The target is the copper binding protein CusF from Novosphingobium flavum.

Target sequence: MTILSLRLRAAAALVLAAAAAPALAHHSFAMFDQKQSFTVNAVITQFQWANPHCWVEADVPGGKGAHKSFPHLSLEMNGLSGLRSGGWNAKTLKPGDKVVIEYHPMRDGTAAGQLVSVKLADGRQLKAQ

Starting minibinder sequence: PPKYSEREREEILRRAEGLGPDSAHALVTVAKVRLAMAEPDPDWALINAHLDQLEPVIRRAAR

A model of the two together, with the target as the first chain:
């Protein structure tokens, strides 16, 4: 019964996402709204350098500028080879870095997004896409 | 090939889902695993990599 109810809930969530996505059939991942972007001042709390996706965890002071009032965002990036080709490495971001982040939001309002670019304190702008 | 048994994979996914709003990273990654597993010819190298990435996320959120 428990295993069946988990499979039904997972299937329902996948079906609902697919059912809402006829206009979204062009996306590899329908979770991010790539037609919108938002820009926030943020402080990096973690930079995860790993396949299949790197991830940035960042505090957004007072939630200001996020697509909703999120005091924290989790931002997905490409994998290692794609980011190395774009000039990234494991030390590009570190906890405490003050940055300007551009990201695509989640369609479902979750406090996550897809990282587009980062402007570092030294003025360099790095594209993640 | 799968690195995890079906039981092991579903347990990792269940633990990640149980974090709820405390880990948006885990929620996104679980969704990606489930979509990848639904493909007719699943990319097990990709699925394995996602599952490997979830364990430290779960462990970090449990602190």
């Amino acid at each position: 019964m428990t295993i069946l109810s988990l499979r039904l809930r997972a299937a329902a969530a996948l079906v609902l996402a697919a059912a809402a996505a006829p206009a979204l059939a062009h996306h590899s991942f329908a979770m991010f709204d790539q037609k919108q972007s938002f820009t926030v001042n943020a402080v990096i709390t973690q930079f995860q350098w790993a396949n299949p996706h790197c991830w940035v965890e960042a505090d957004v002071p007072g939630g200001k500028g996020a697509h909703k009032s999120f005091p924290h965002l989790s931002l997905e990036m490409n994998g290692l080879s794609g980011l190395r080709s774009g000039g990234w490495n494991a030390k590009t971001l570190k906890p405490g870095d003050k940055v300007v982040i551009e990201y695509h939001p989640m369609r479902d309002g979750t406090a996550a997004g897809q990282l587009v670019s980062v402007k570092l304190a030294d003025g360099r702008q790095l594209k993640a896409q | 090939p799968p690195k995890y048994s079906e039981r092991e994979r579903e347990e990792i996914l269940r633990r990640a889902e149980g974090l709820g709003p405390d880990s948006a990273h885990a929620l996104v990654t679980v969704a990606k695993v489930r979509l990848a597993m639904a493909e007719p010819d699943p990319d097990w190298a990709l699925i394995n990599a996602h599952l490997d990435q979830l364990e430290p996320v779960i462990r970090r959120a449990a602190r």

All structures and binding effects described here come from computational predictions of the complex, not from measurements.

The first variant is H50E, in helix 3 of the binder, and predicted affinity falls. The histidine rests against P52, in a loop of the target, whereas the glutamate only grazes target P52 and H53, and the binder shifts its pose. Giving up a ring-against-ring contact without gaining a hydrogen bond is a plausible cost in this setting. The starting design remains the parent sequence.

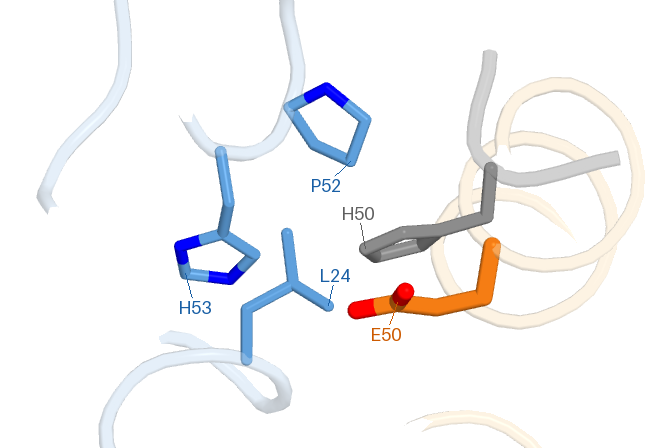
H50E beside target P52 and H53, with the old side chain in gray, the new one in orange and target residues in blue. Only one of the repeated predictions is pictured each time, with dashes for its possible hydrogen bonds; a bond that most other predictions lack is treated as absent in the text.

With A31K, in helix 2, predicted affinity rises. The alanine already lies against target M31, and the lysine keeps that contact while adding a salt bridge to target D108. Lysine suits such a spot because its hydrocarbon stem can lie along a methionine while its charged tip reaches an acid farther off. The new ion pair probably explains the gain, and A31K enters the parent sequence.

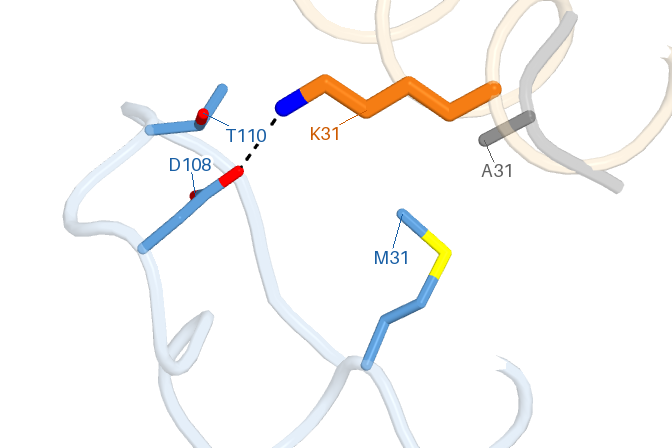
A31K with target M31, D108 and T110.

R60Q leaves predicted affinity essentially unchanged. In the current parent, this arginine near the end of helix 3 only brushes target Q46, and the glutamine forms a hydrogen bond to it. Two amides pair readily, but an exposed hydrogen bond may be worth little more than the bonds to water it replaces. The parent keeps R60.

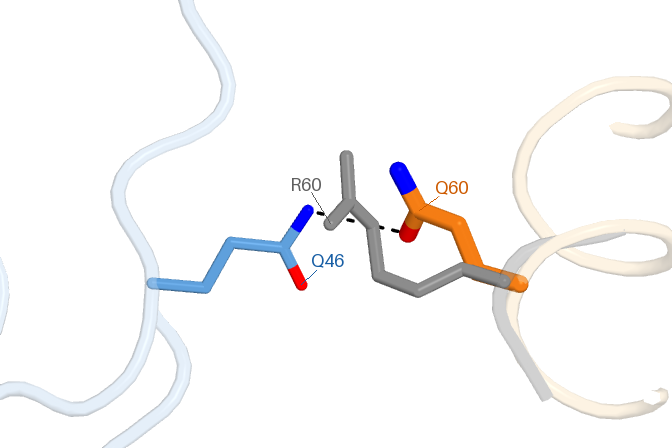
R60Q next to target Q46.

Predicted affinity falls with A24I+A36L+R60H. In helix 2, the small A24 sits lightly against target S74, T110, A111 and A112, while the isoleucine presses on S74 alone. Binder position 36 makes no lasting contact with either side chain, and H60 loses the arginine's slight touch on target Q46. A branched hydrocarbon may be a poor match for the hydroxyls and backbone around position 24, but the three effects cannot be separated, and none of the substitutions is kept.

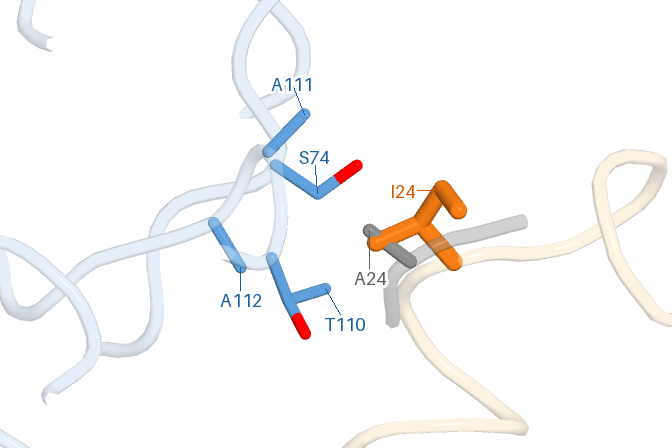
A24I with target S74, T110, A111 and A112.

H25Y+L35I+E39N also lowers predicted affinity. Binder H25, in helix 2, lies against target W55 and hydrogen-bonds to both W55 and Q48, which belong to the target's strands. Tyrosine keeps the packing but makes neither bond, perhaps because its hydroxyl sits too far out. Binder positions 35 and 39 have no persistent contact before or after, so the lost bonds are the likeliest cause, though H25Y is not tested alone. The parent sequence stands.

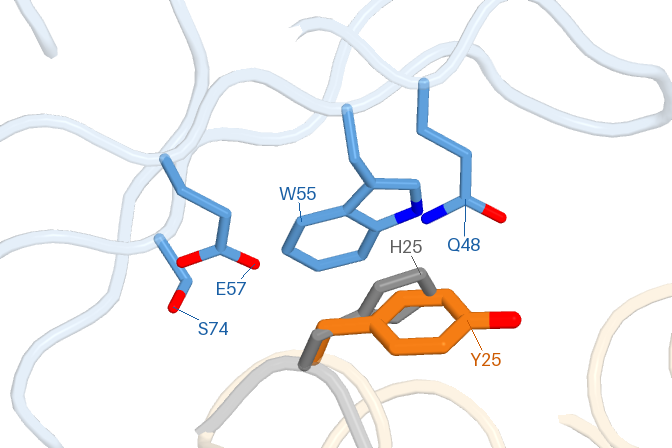
H25Y among target Q48, W55, E57 and S74.

For L35T+Q53F+R60L, predicted affinity falls sharply. Binder Q53, in helix 3, lies against target P52 and hydrogen-bonds to the backbone of target H53. Phenylalanine has no polar group to offer that backbone and ends up merely skimming target Q48. Binder L60 loses touch with the target, position 35 stays out of contact, and a new contact between binder L46 and target P52 does not make up the difference. I suspect the loss of the glutamine's grip on the loop matters most. The variant is dropped.

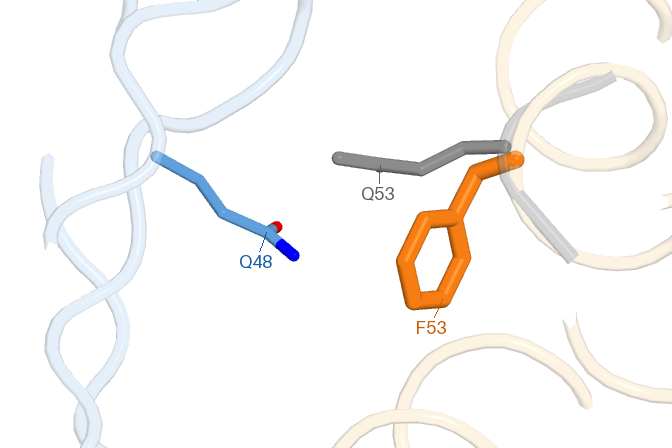
Q53F near target Q48, with the old binder superimposed on the new pose.

H25Q raises predicted affinity. The glutamine still lies against target W55 and still hydrogen-bonds to target Q48, although the histidine's bond to W55 is gone. The contacts alone do not explain the gain; a flexible amide may simply meet Q48 with better geometry than a rigid ring. Taken with the tyrosine variant, this suggests that the bond to Q48 is the one worth preserving. The parent sequence now carries H25Q and A31K.

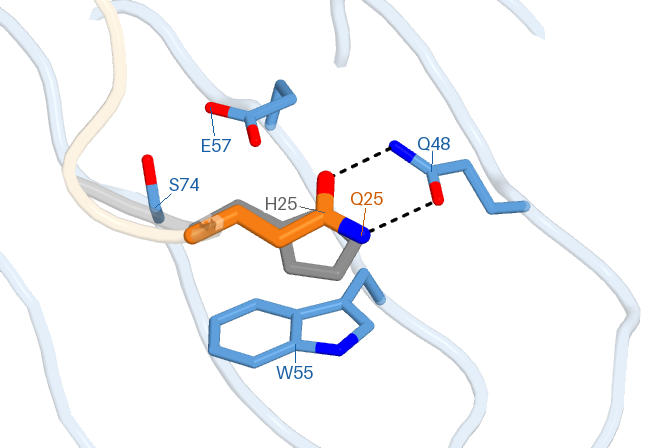
H25Q with target Q48, W55, E57 and S74.

K32E brings a steep fall in predicted affinity, and the binder can no longer be placed reliably on the target. In the parent, this helix 2 lysine lies along target M31, hydrogen-bonds to target H53 and forms a salt bridge with target E76. Reversing its charge would remove the salt bridge, put one acid near another and probably leave H53 without its partner. The parent retains K32.

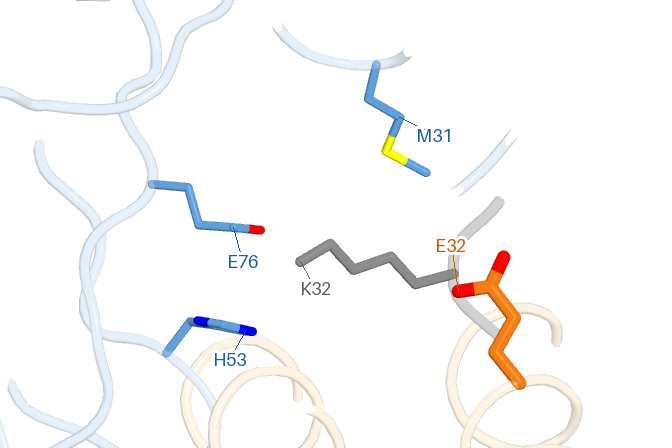
K32E with target M31, H53 and E76, the variant overlaid on the earlier design's pose.

Predicted affinity drops heavily with T29W+A49I. The substituted positions themselves look much as before: binder residue 29 grazes target W55, and residue 49 sits against target P52. The damage appears in their neighbors, as binder K32 loses its hydrogen bond to target H53, binder H50 comes off P52, and binder Q53 loses its bond to the H53 backbone. The added bulk, at either position or both, seems to push the helices off the target loop. Neither substitution is carried forward.

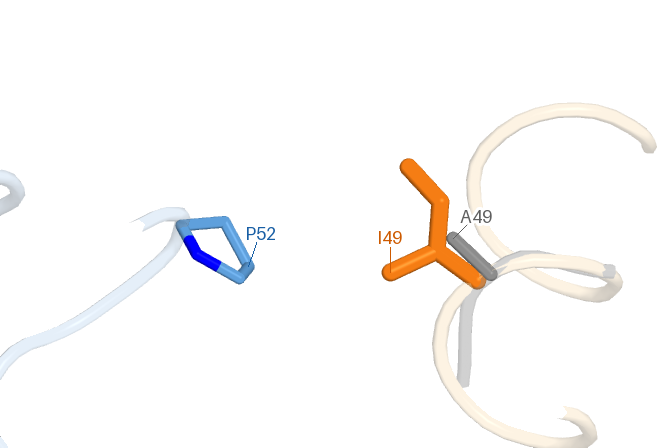
A49I beside target P52, with the old binder superimposed on the new pose.

H50E, made now on the parent containing H25Q and A31K, leaves predicted affinity about level. This time the glutamate stays against target P52 and adds a hydrogen bond to target H53. That better seating may be why the earlier penalty disappears, although the new bond brings no net benefit while binder K32 also engages H53. The parent keeps H50.

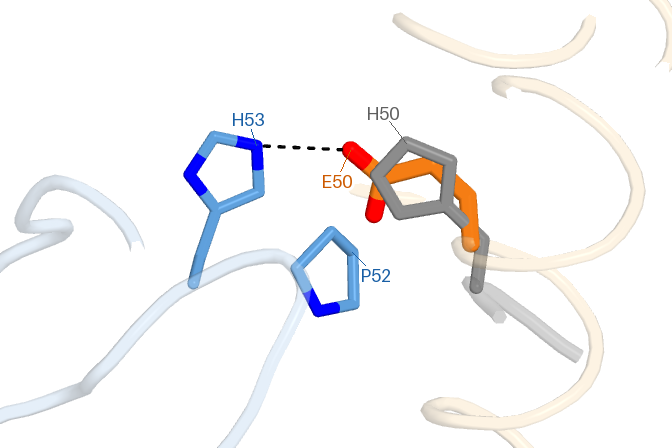
H50E with target P52 and H53.

E39D makes no appreciable difference to predicted affinity. The residue lies in the binder loop between helices 2 and 3, and neither acid holds a lasting contact with the target. Shortening such a side chain while preserving its charge would be expected to do little, and the parent is unchanged.

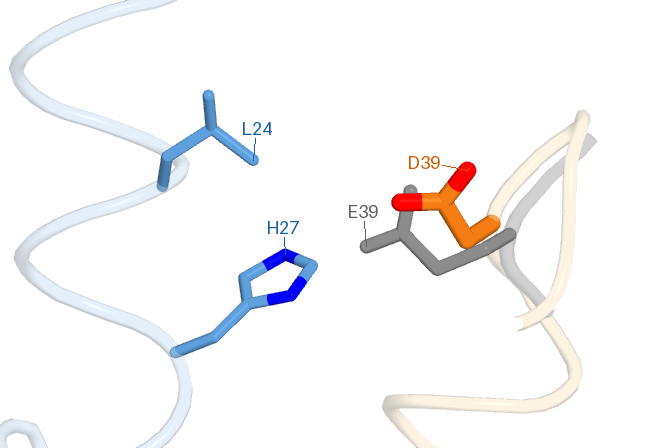
E39D shown with target L24 and H27.

With K32E+H50E, predicted affinity rises. On this same parent K32E alone is very damaging and H50E alone is neutral, so the effect belongs to the pair. Binder E32 still lies along target M31, but it loses the salt bridge and the bond to target H53, and its charge sits close to that of target E76. Binder E50 rests against target P52 and hydrogen-bonds to H53. Elsewhere, binder L35 now meets target M31 and binder L46 meets P52.

My reading is that E50 takes over as the partner of target H53, and that the added leucine packing helps outweigh the repulsion. Both substitutions join the parent sequence.

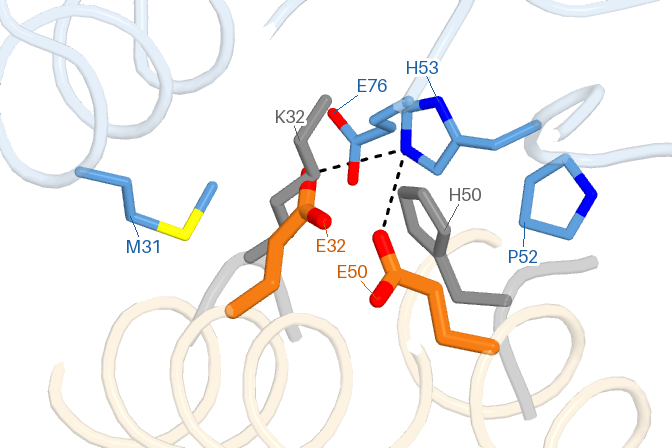
K32E+H50E with target M31, P52, H53 and E76.

K31G+E39D+R60E sends predicted affinity far down, and no dependable binding arrangement emerges. In the parent, binder K31 contacts target M31 and pairs with target D108, binder E39 brushes target H26 and H27, and binder R60 brushes target Q46 and Q48. Glycine cannot form the salt bridge, and the variant also removes two positive charges and adds a negative one, on a binder that already holds an acid near target E76. That shift in charge could be responsible, but no single substitution can be blamed. The parent stays as it is.

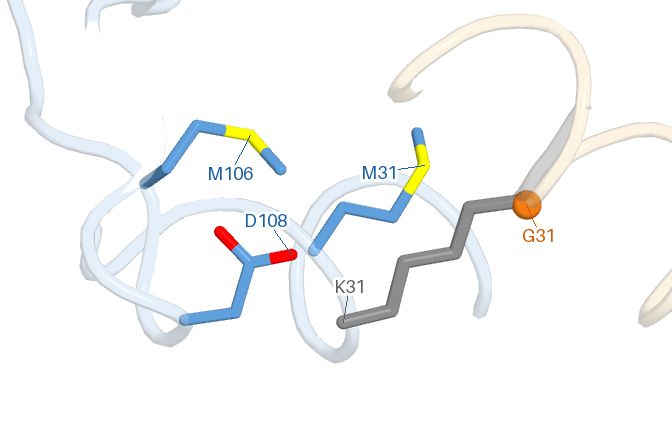
K31G with target M31, M106 and D108, the variant overlaid on the earlier design's pose.

Predicted affinity rises with A24N+L27Q+K31G. Where binder A24 makes only glancing contacts, the asparagine hydrogen-bonds to the backbone of target A111, a natural job for a short polar side chain beside a loop. Binder position 27 has no stable contact in either form. G31 gives up the salt bridge to target D108 and only skims target M31, and binder E32 comes away from M31 too.

The backbone bond is the most visible gain, though its contribution is not isolated. The lysine at 31 is evidently dispensable in this setting, so its removal alone is unlikely to explain the previous variant's fall. All three substitutions pass into the parent sequence.

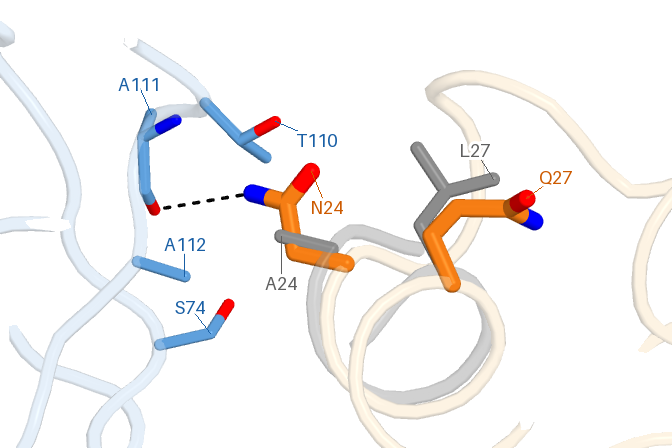
A24N and L27Q, with target S74, T110, A111 and A112.

N24L+V28I+L46W causes a large fall in predicted affinity, leaving the binder's position uncertain. In the parent, N24 bonds to the backbone of target A111, V28 nestles against target W55 and M106, and L46 lies against target P52. Leucine cannot make the asparagine's bond, and the larger side chains at 28 and 46 may crowd surfaces that are already well fitted. Any of these could contribute, and the variant is set aside.

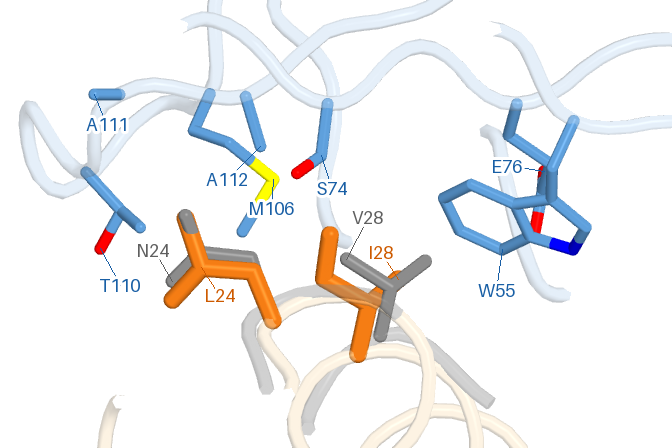
V28I and N24L among target W55, S74, E76, M106, T110, A111 and A112.

Predicted affinity falls steeply for T29F+E39D+Q53Y, again without a trustworthy model of the complex. In the parent, binder T29 and E39 only graze target W55 and H26, respectively, while binder Q53 holds target P52 and the H53 backbone. E39D was harmless on an earlier parent, which points toward the two aromatics. Rings at 29 and at 53 have each appeared in a much poorer variant before, though never as lone substitutions. The parent is retained.

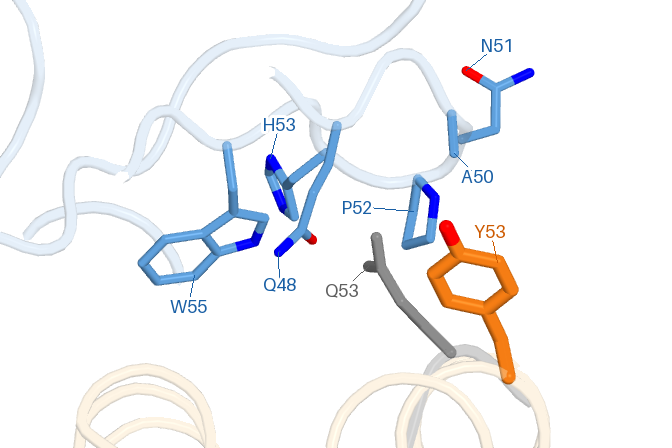
Q53Y with target Q48, A50, N51, P52, H53 and W55.

E50I lowers predicted affinity by a wide margin. The glutamate lies against target P52 and H53 and hydrogen-bonds to the latter, while isoleucine keeps only the P52 contact. The substitution removes a negative charge close to target E76, yet any relief is apparently outweighed by losing the hold on H53. This supports the idea that E50 becomes an anchor once binder K32 is gone, and the glutamate stays.

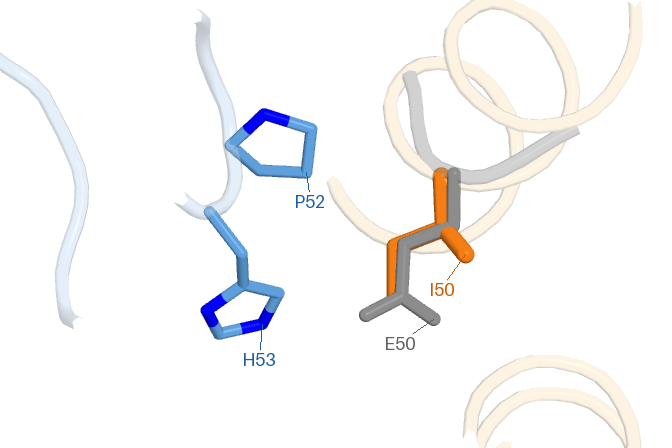
E50I beside target P52 and H53.

The best design overall is the parent established by A24N+L27Q+K31G, which differs from the start by A24N+H25Q+L27Q+A31G+K32E+H50E. Its predicted affinity is far higher than that of the starting design, and its interface is modelled with confidence.

Final sequence: PPKYSEREREEILRRAEGLGPDSNQAQVTVGEVRLAMAEPDPDWALINAELDQLEPVIRRAAR

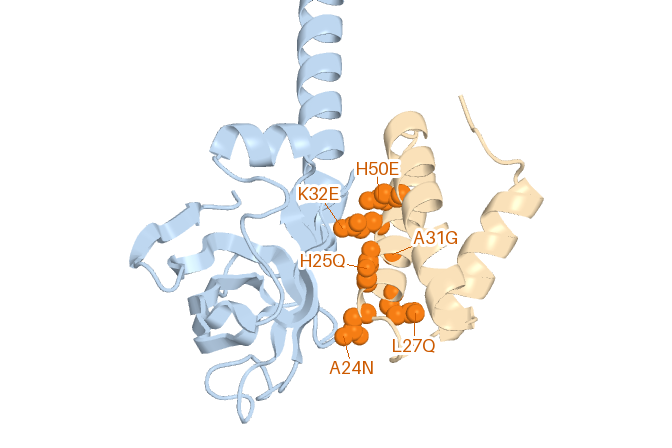
The final complex, with the target in pale blue, the binder in pale orange and side chains that differ from the start as orange spheres.

The predictions favor a binder that holds the target's P52–H53 loop with helix 3. Binder L46 and a small A49 lie against the proline, Q53 reaches the H53 backbone, and E50 hydrogen-bonds to H53. A partner for that histidine appears important, whether it is a lysine at binder position 32 or a glutamate at 50. On helix 2, the favored side chains are amides at 24 and 25, for the target's A111 backbone and Q48, and moderate hydrophobics at 28 and 35, valine against target W55 and M106 and leucine against target M31. Binder E32 rests against target H27 in the final model, and its closeness to target E76 is tolerated in the company of E50. A lysine at 31 helps early on but is not required.

The predictions disfavor an acid at binder position 32 without one at 50, and hydrophobic or aromatic replacements for the hydrogen-bonding residues at 24, 25, 50 and 53. Extra bulk at 28, 29, 46 and 49 also looks risky. Except at 32 and 50, those warnings rest on variants with several substitutions and are correspondingly less certain.